Nanobody recognition of an archaeal GIY-YIG domain protein

A lysine on a helix of the target met the starting nanobody in several ways at once: through a salt bridge, a hydrogen bond and nonpolar contact. The target was an archaeal GIY-YIG domain-containing protein, possibly represented here by a single domain. All structures and effects on binding were computed by a prediction model, not measured.

Target sequence: MELLEDKMRVWLESAKFVKAIPGVYVLYNRNKDVIYIGESNNLEETFTKYVETEFEGNECKQKTQSYQREFTNNPKERQIQLIEEFKKQSGKLPSCNTEIALETH

Starting nanobody: QVKLQQSGGGLVQPGGSLRLSCAASESLDIPTLVGWYRQAPGNQRELVATIISSGSTDYADSVKGRFTISRDNAKNTVYLQMNNLEPGDTAVYYCNLVLFYPGSPVVEYWGQGTQVTVSS

A model of the two together, with the target as the first chain:
């Protein structure tokens, strides 16, 4: 399911070009499942960190193949709304919103 | 760890009213999403109502105008006022709390469930 009106964007091609403005984003795996719903006061800063650190070592988020983003001056509230919508449709939270990466796997 | 204690269910005749309560074990100063869900035998659990920490609410179409979700921040308690109850409202009702910690995974808690039965 696609949670945002934005087009589906390929992470490896597009993530480095996102603008430095507040917003929300949705990460998808190769099966187009929603795996993470995030917010940021600066999308460029957040995505740059994800690219440079391989999602800060988070193995769940490392499954990202594609994403959508939406600009908003109220990113935290918008994130909550999107999580509420996902729970309404799927009955659960996105897998990476509740999972902590295991360093020792 | 937050614990959720539910109360207020029971047996009521059609047209009657009940108020469900869901009390959190500690004060929550962070963004939250609170929801009431219900599950009748043989059905999937369905969302009934939500309230986010800003005060914004949303309702399932089947309960709009009859149910009201509200929050008392001083008591860390969320309520579901259910009016004009119908037999189709018979279910186990669960409260759900989602906490949005800064820079961390969200944390989800479920209440123990309370039975609401609308007699035929």
């Amino acid at each position: 399911m696609e949670l945002l009106e934005d087009k589906m964007r390929v992470w490896l091609e597009s993530a480095k070009f996102v603008k430095a403005i507040p917003g929300v984003y949705v990460l998808y795996n190769r099966n187009k499942d929603v795996i993470y719903i995030g917010e940021s006061n600066n999308l460029e800063e957040t995505f740059t960190k994800y690219v440079e650190t391989e999602f800060e070592g988070n193995e769940c988020k490392q499954k990202t193949q594609s994403y959508q983003r939406e600009f908003t001056n109220n990113p935290k509230e918008r994130q909550i709304q999107l999580i509420e919508e996902f729970k309404k449709q799927s009955g659960k939270l996105p897998s990476c919103n509740t999972e902590i990466a295991l360093e020792t796997h | 760890q937050v614990k959720l204690q539910q109360s207020g269910g029971g047996l009521v005749q059609p047209g009657g009213s009940l108020r469900l309560s869901c009390a959190a074990s500690e004060s929550l100063d962070i963004p939250t999403l609170v929801g009431w869900y219900r599950q009748a035998p043989g059905n999937q659990r369905e969302l009934v109502a939500t309230i986010i920490s800003s005060g914004s609410t949303d309702y399932a179409d089947s309960v709009k105008g009859r149910f009201t979700i509200s929050r008392d921040n001083a008591k860390n308690t969320v309520y579901l006022q259910m009016n004009n109850l119908e037999p189709g409202d018979t279910a186990v009702y669960y409260c759900n709390l989602v906490l949005f910690y800064p820079g961390s995974p969200v944390v989800e808690y479920w209440g123990q469930g309370t039975q609401v039965t609308v007699s035929s």

Residues are numbered sequentially along each chain, not by an antibody convention. Every change was made in the nanobody, and each variant was compared with the best design so far.

1. Pro31Phe replaced a CDR1 proline that only grazed target Ile80. The bottom line was poorer predicted binding. The phenylalanine found no stable partner. Contacts appeared with target Lys76, Gln79 and Lys88, but binder Leu33 and Thr50 left target Glu84, and binder Ile52 left target Ile80. The proline may have helped to shape the loop, and it was retained.

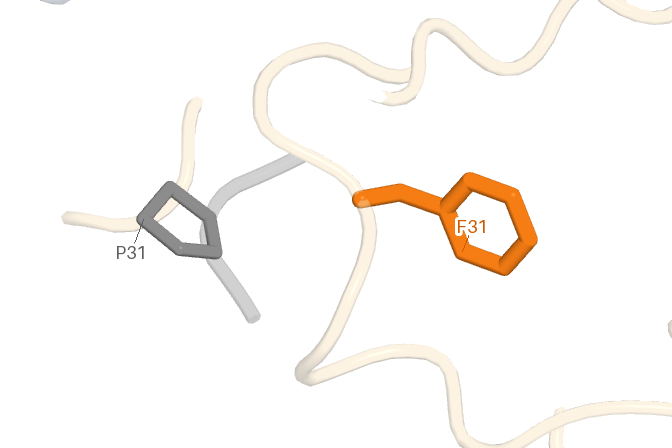
Pro31Phe, with the old binder laid onto the new pose and no target residue near enough to draw; close-ups show old side chains in gray, new ones in orange and target residues in blue. In every panel, a dashed line is a polar contact in that particular model; the text goes by what most predictions agree on, which may be fewer bonds.

2. Glu108Val altered a CDR3 glutamate that formed the salt bridge with target Lys87 and rested against target Leu93. Relative to the starting design, predicted affinity fell sharply. No reliable binding arrangement emerged, probably because valine could not supply a charge to pair with the lysine.

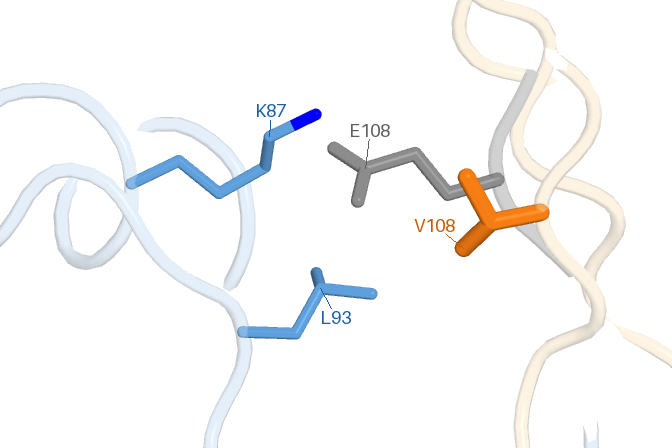
Glu108Val, with target Lys87 and Leu93.

3. Glu108Asp shortened the same partner of target Lys87 and Leu93 by one methylene group. The main finding was a weaker predicted interaction. Aspartate kept both the salt bridge and the leucine contact, so the contacts alone did not explain the loss. The longer glutamate may have reached the lysine with better geometry, and it stayed.

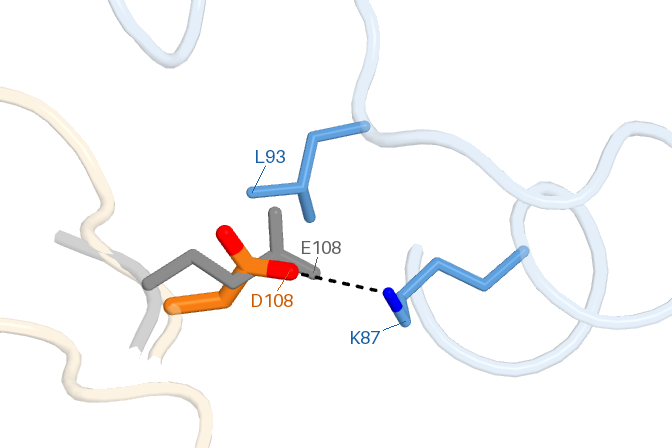
Glu108Asp, with target Lys87 and Leu93.

4. Leu33Ser put a small polar residue in place of a CDR1 leucine lying against target Glu84. The computed effect on affinity was detrimental. Serine hydrogen-bonded to the glutamate, but binder Thr50 lost contact with that residue and binder Val98 with target Leu93. The new bond apparently did not compensate for the loss of leucine's nonpolar bulk.

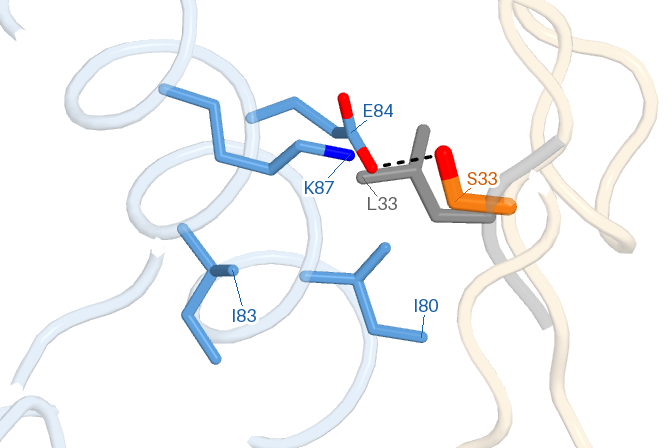
Leu33Ser, with target Ile80, Ile83, Glu84 and Lys87.

5. Ile52Trp+Ser54Arg enlarged two CDR2 residues, an isoleucine that met target Ile80 and a serine at the fringe of target Glu77. With these changes introduced, binding was expected to weaken greatly. The model could not place the nanobody with confidence. Crowding against the helix was plausible, although neither change could be blamed individually, and both were discarded.

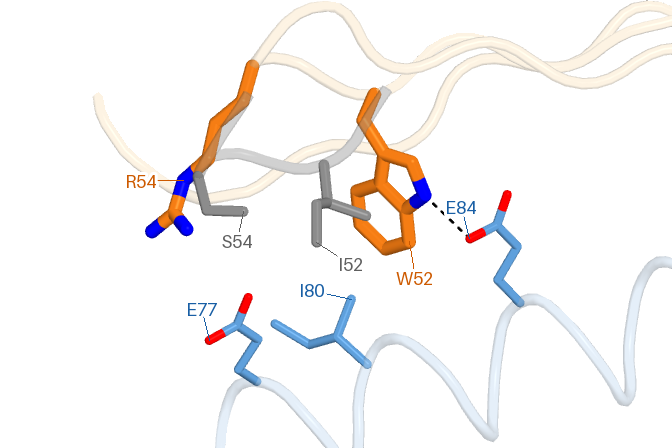
Ile52Trp+Ser54Arg, with target Glu77, Ile80 and Glu84.

6. Val106Leu lengthened a CDR3 side chain that touched target Leu93 and Asn97, at a position whose backbone hydrogen-bonded to that of Asn97. The net result was improved predicted binding. Leucine preserved these interactions and also reached target Ile83, while binder Phe100 gained contact with target Gln79. The extra carbon probably filled the space between helix and loop more completely. This variant became the best design so far.

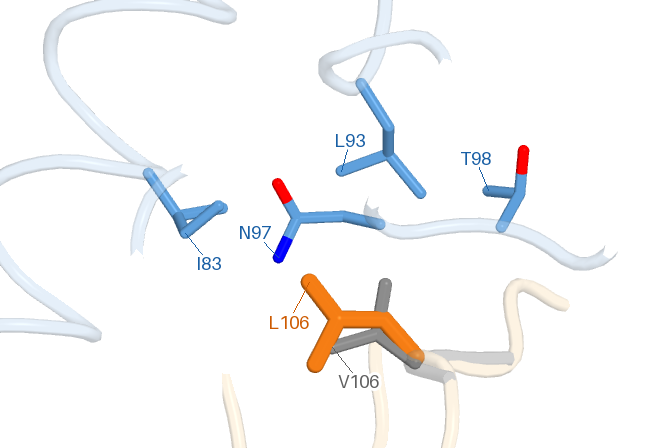
Val106Leu, with target Ile83, Leu93, Asn97 and Thr98.

7. Ile52Val+Phe100Met trimmed the CDR2 partner of target Ile80 and removed a CDR3 ring that covered target Gln79, Ile80 and Ile83. With the best design so far as the baseline, predicted affinity dropped steeply. The nanobody shifted: Val52 met target Glu84 instead of Ile80, Met100 kept the isoleucines but lost Gln79, and a hydrogen bond from binder Ser54 to target Glu77 disappeared. Poorer coverage of the helix was a likely cause, though the two changes could not be separated.

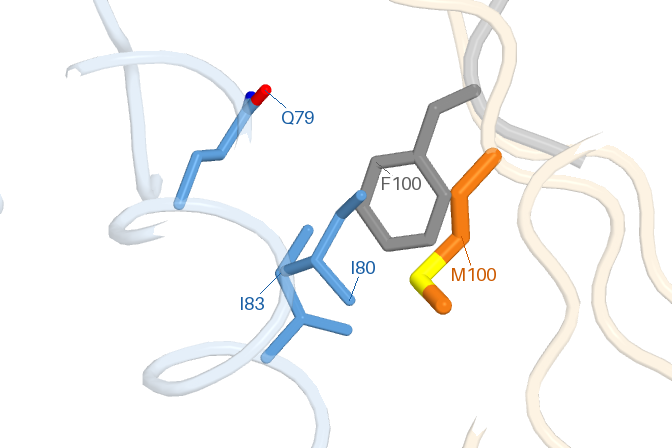
Phe100Met, with target Gln79, Ile80 and Ile83.

8. Leu106Ala cut back the side chain that spanned target Ile83, Leu93 and Asn97. The point to note was a weaker modelled interaction. Only the backbone hydrogen bond to Asn97 survived at this position, and binder Val98 and Phe100 lost target Lys87 and Gln79, respectively. A methyl group was probably too small to fill the space, so leucine remained.

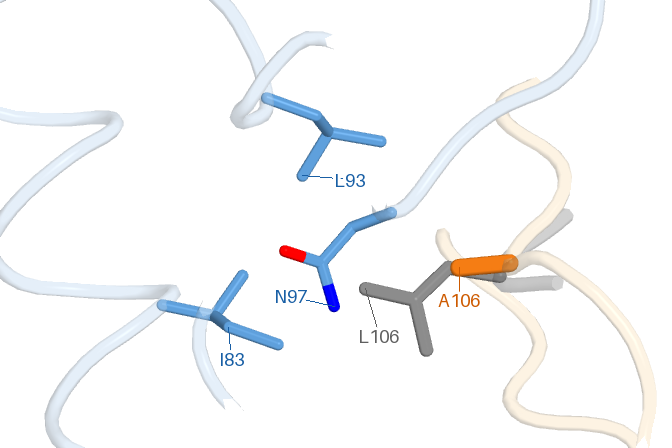
Leu106Ala, with target Ile83, Leu93 and Asn97.

9. Pro105Lys+Leu106Tyr changed adjacent CDR3 residues, the proline beside target Thr98 and Glu99 and the leucine against target Ile83, Leu93 and Asn97. The predicted effect on affinity was strongly detrimental. The lysine found no lasting partner. Tyrosine hydrogen-bonded to target Gln79 and still touched Ile83 and Asn97, but lost Leu93 and the backbone bond. The pair seemed to disturb the fit of the loop and was not kept.

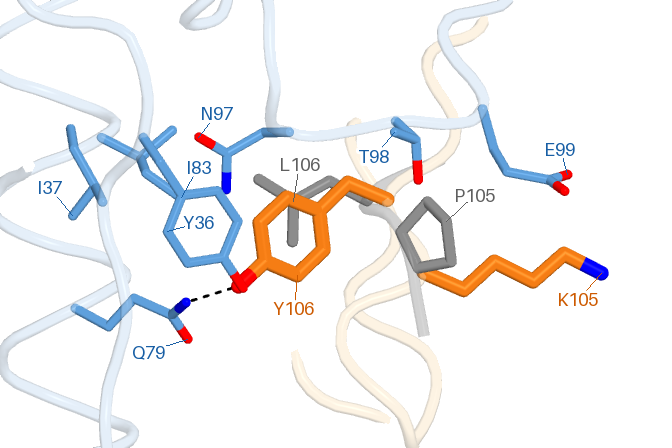
Pro105Lys+Leu106Tyr, with target Tyr36, Ile37, Gln79, Ile83, Asn97, Thr98 and Glu99.

10. Thr32Asn exchanged a CDR1 residue that made only glancing contact with target Ile80. Once it was introduced, binding was predicted to improve. Asparagine was just as peripheral, and the contacts offered no explanation. The change was carried forward.

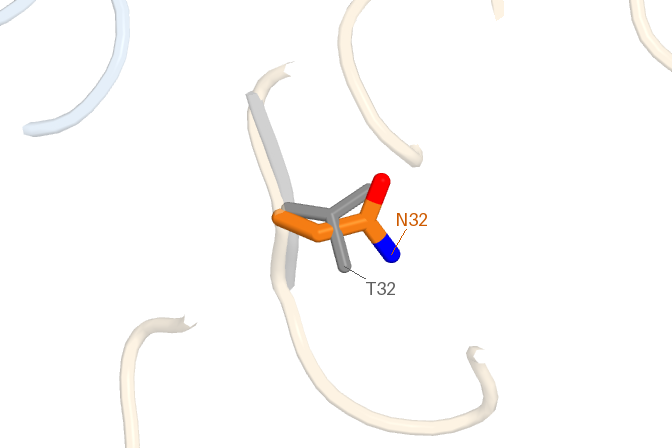
Thr32Asn, with no target residue near enough to draw.

11. Asn96Gln extended a residue at the base of CDR3 that hydrogen-bonded to target Lys87. On balance, predicted binding was essentially unaffected. Glutamine kept the bond. Binder Leu33 gained contact with Lys87, while binder Val98 lost both that lysine and target Leu93, shifts that may have offset each other. Asparagine was retained.

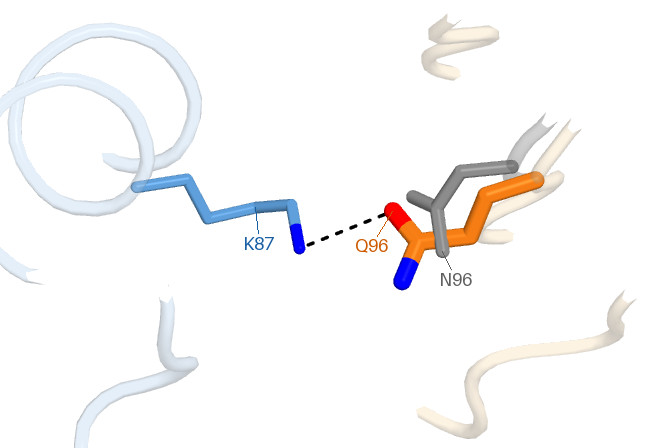
Asn96Gln, with target Lys87.

12. Asn96Thr gave the same partner of target Lys87 a shorter, branched side chain. Against the best design so far, computed affinity stayed near baseline. Threonine made no persistent contact, and neighboring contacts were rearranged, with binder Leu33 again meeting the lysine. The hydrogen bond therefore appeared dispensable, but the change was not adopted.

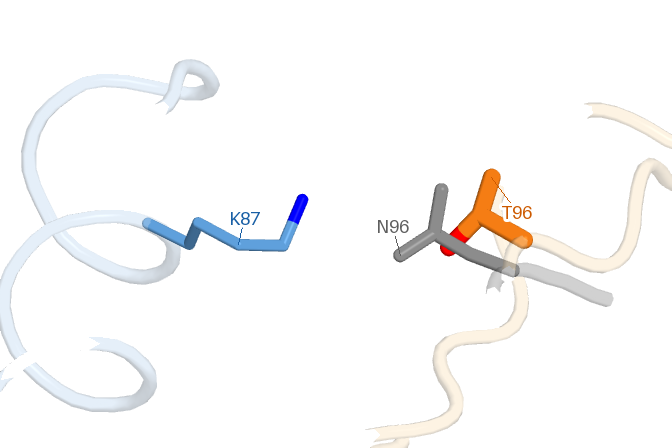
Asn96Thr, with target Lys87.

13. Leu106Tyr, now on its own, replaced the leucine that touched target Ile83, Leu93 and Asn97. The key result was a much weaker predicted interaction. Tyrosine kept the backbone bond and hydrogen-bonded to target Gln79, but it again lost Leu93, and binder Phe100 no longer reached Gln79. The ring was probably too long and rigid for this space, which could also account for the outcome of variant 9.

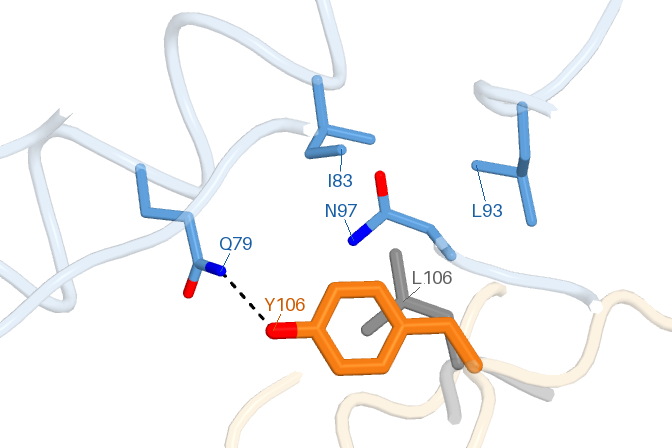
Leu106Tyr, with target Gln79, Ile83, Leu93 and Asn97.

14. Val98Ile+Pro105Leu altered a CDR3 valine against target Lys87 and Leu93 and the proline along target Thr98, Glu99 and Ile100. The expected effect on affinity was beneficial. Ile98 kept the valine's partners, and Leu105 touched Thr98 and Ile100. The backbone of binder Gly103 now hydrogen-bonded to Tyr36 on a target strand, while binder Ser104 lay against Tyr36 and bonded to target Gln79. Binder Asn96 lost its bond to Lys87, and binder Glu108 its contact with Leu93. The loop may have settled more favorably, though neither change could be credited alone. Both were carried forward.

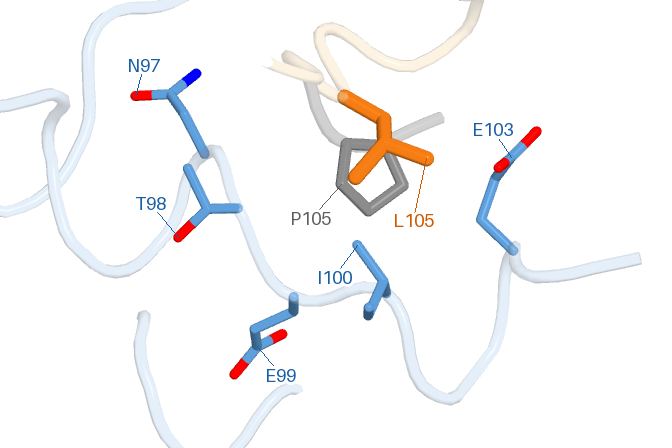
Pro105Leu, with target Asn97, Thr98, Glu99, Ile100 and Glu103.

15. Ile98Val+Leu106Val restored the original valines, in place of the isoleucine against target Lys87 and Leu93 and the leucine against target Ile83, Leu93 and Asn97. With this pair introduced, binding was predicted to weaken greatly. Val98 kept its partners, but Val106 lost Ile83 and the backbone bond to Asn97. The new contacts with target Tyr36 and Gln79 also vanished, although binder Asn96 regained Lys87. Variant 6 suggested that shortening residue 106 contributed, while the share of residue 98 remained unknown.

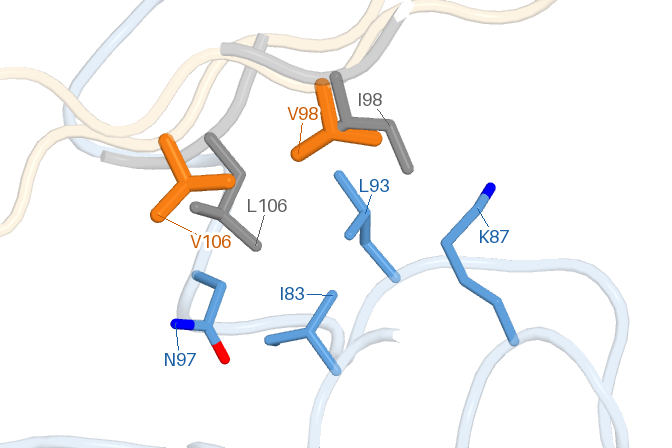
Ile98Val+Leu106Val, with target Ile83, Lys87, Leu93 and Asn97.

16. Leu33Lys placed a positive charge where the CDR1 leucine lay against target Glu84. The bottom line was far poorer predicted binding. Lysine formed a salt bridge with the glutamate, but binder Thr50 and Ser54 lost their hydrogen bonds to target Glu84 and Glu77, and binder Ile52 left target Ile80. As with serine, a direct polar bond seemed to come at the expense of the surrounding fit. Leucine was kept.

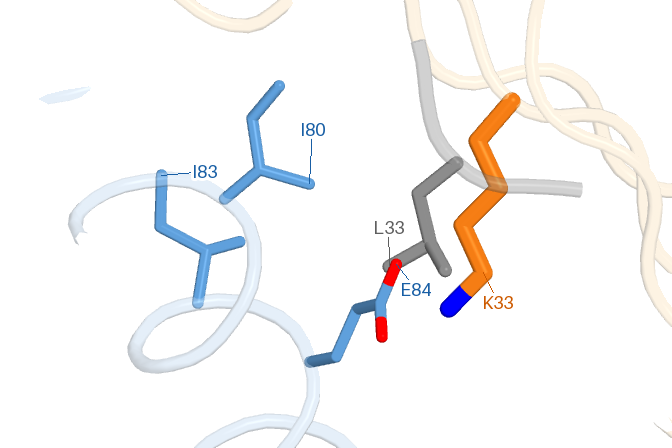
Leu33Lys, with target Ile80, Ile83 and Glu84.

The best design overall was variant 14, carrying Thr32Asn+Val98Ile+Pro105Leu+Val106Leu. Its predicted binding was far better than that of the starting nanobody, and its interface was modelled with confidence.

Final nanobody: QVKLQQSGGGLVQPGGSLRLSCAASESLDIPNLVGWYRQAPGNQRELVATIISSGSTDYADSVKGRFTISRDNAKNTVYLQMNNLEPGDTAVYYCNLILFYPGSLLVEYWGQGTQVTVSS

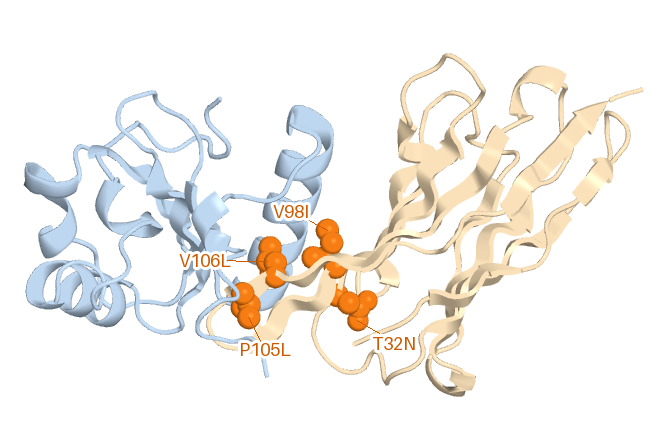
The final complex, with the target in pale blue, the binder in pale orange and the side chains that differ from the start as orange spheres.

For this target, the predictions favored an interface carried largely by CDR3. They preferred glutamate at binder position 108 to pair with target Lys87, and leucine at 106 to span target Ile83 and Leu93 while its backbone bonded to Asn97. Binder Ile98 and Leu105 were favored as a pair, with the loop tip reaching target Tyr36. Along the target helix, the best design kept nonpolar Leu33 against Glu84, Ile52 against Ile80, and aromatic Phe100 over Gln79, Ile80 and Ile83, although the last two were changed only in combinations. Asparagine was preferred at binder position 32 for no evident reason, and position 96 tolerated glutamine or threonine.

The predictions disfavored shortening or neutralizing binder Glu108, placing a smaller or aromatic residue at 106, replacing Pro31 with phenylalanine, and enlarging residues 52 and 54 together. They also argued against trading a well-fitted leucine at 33 or 106 for a new hydrogen bond or salt bridge.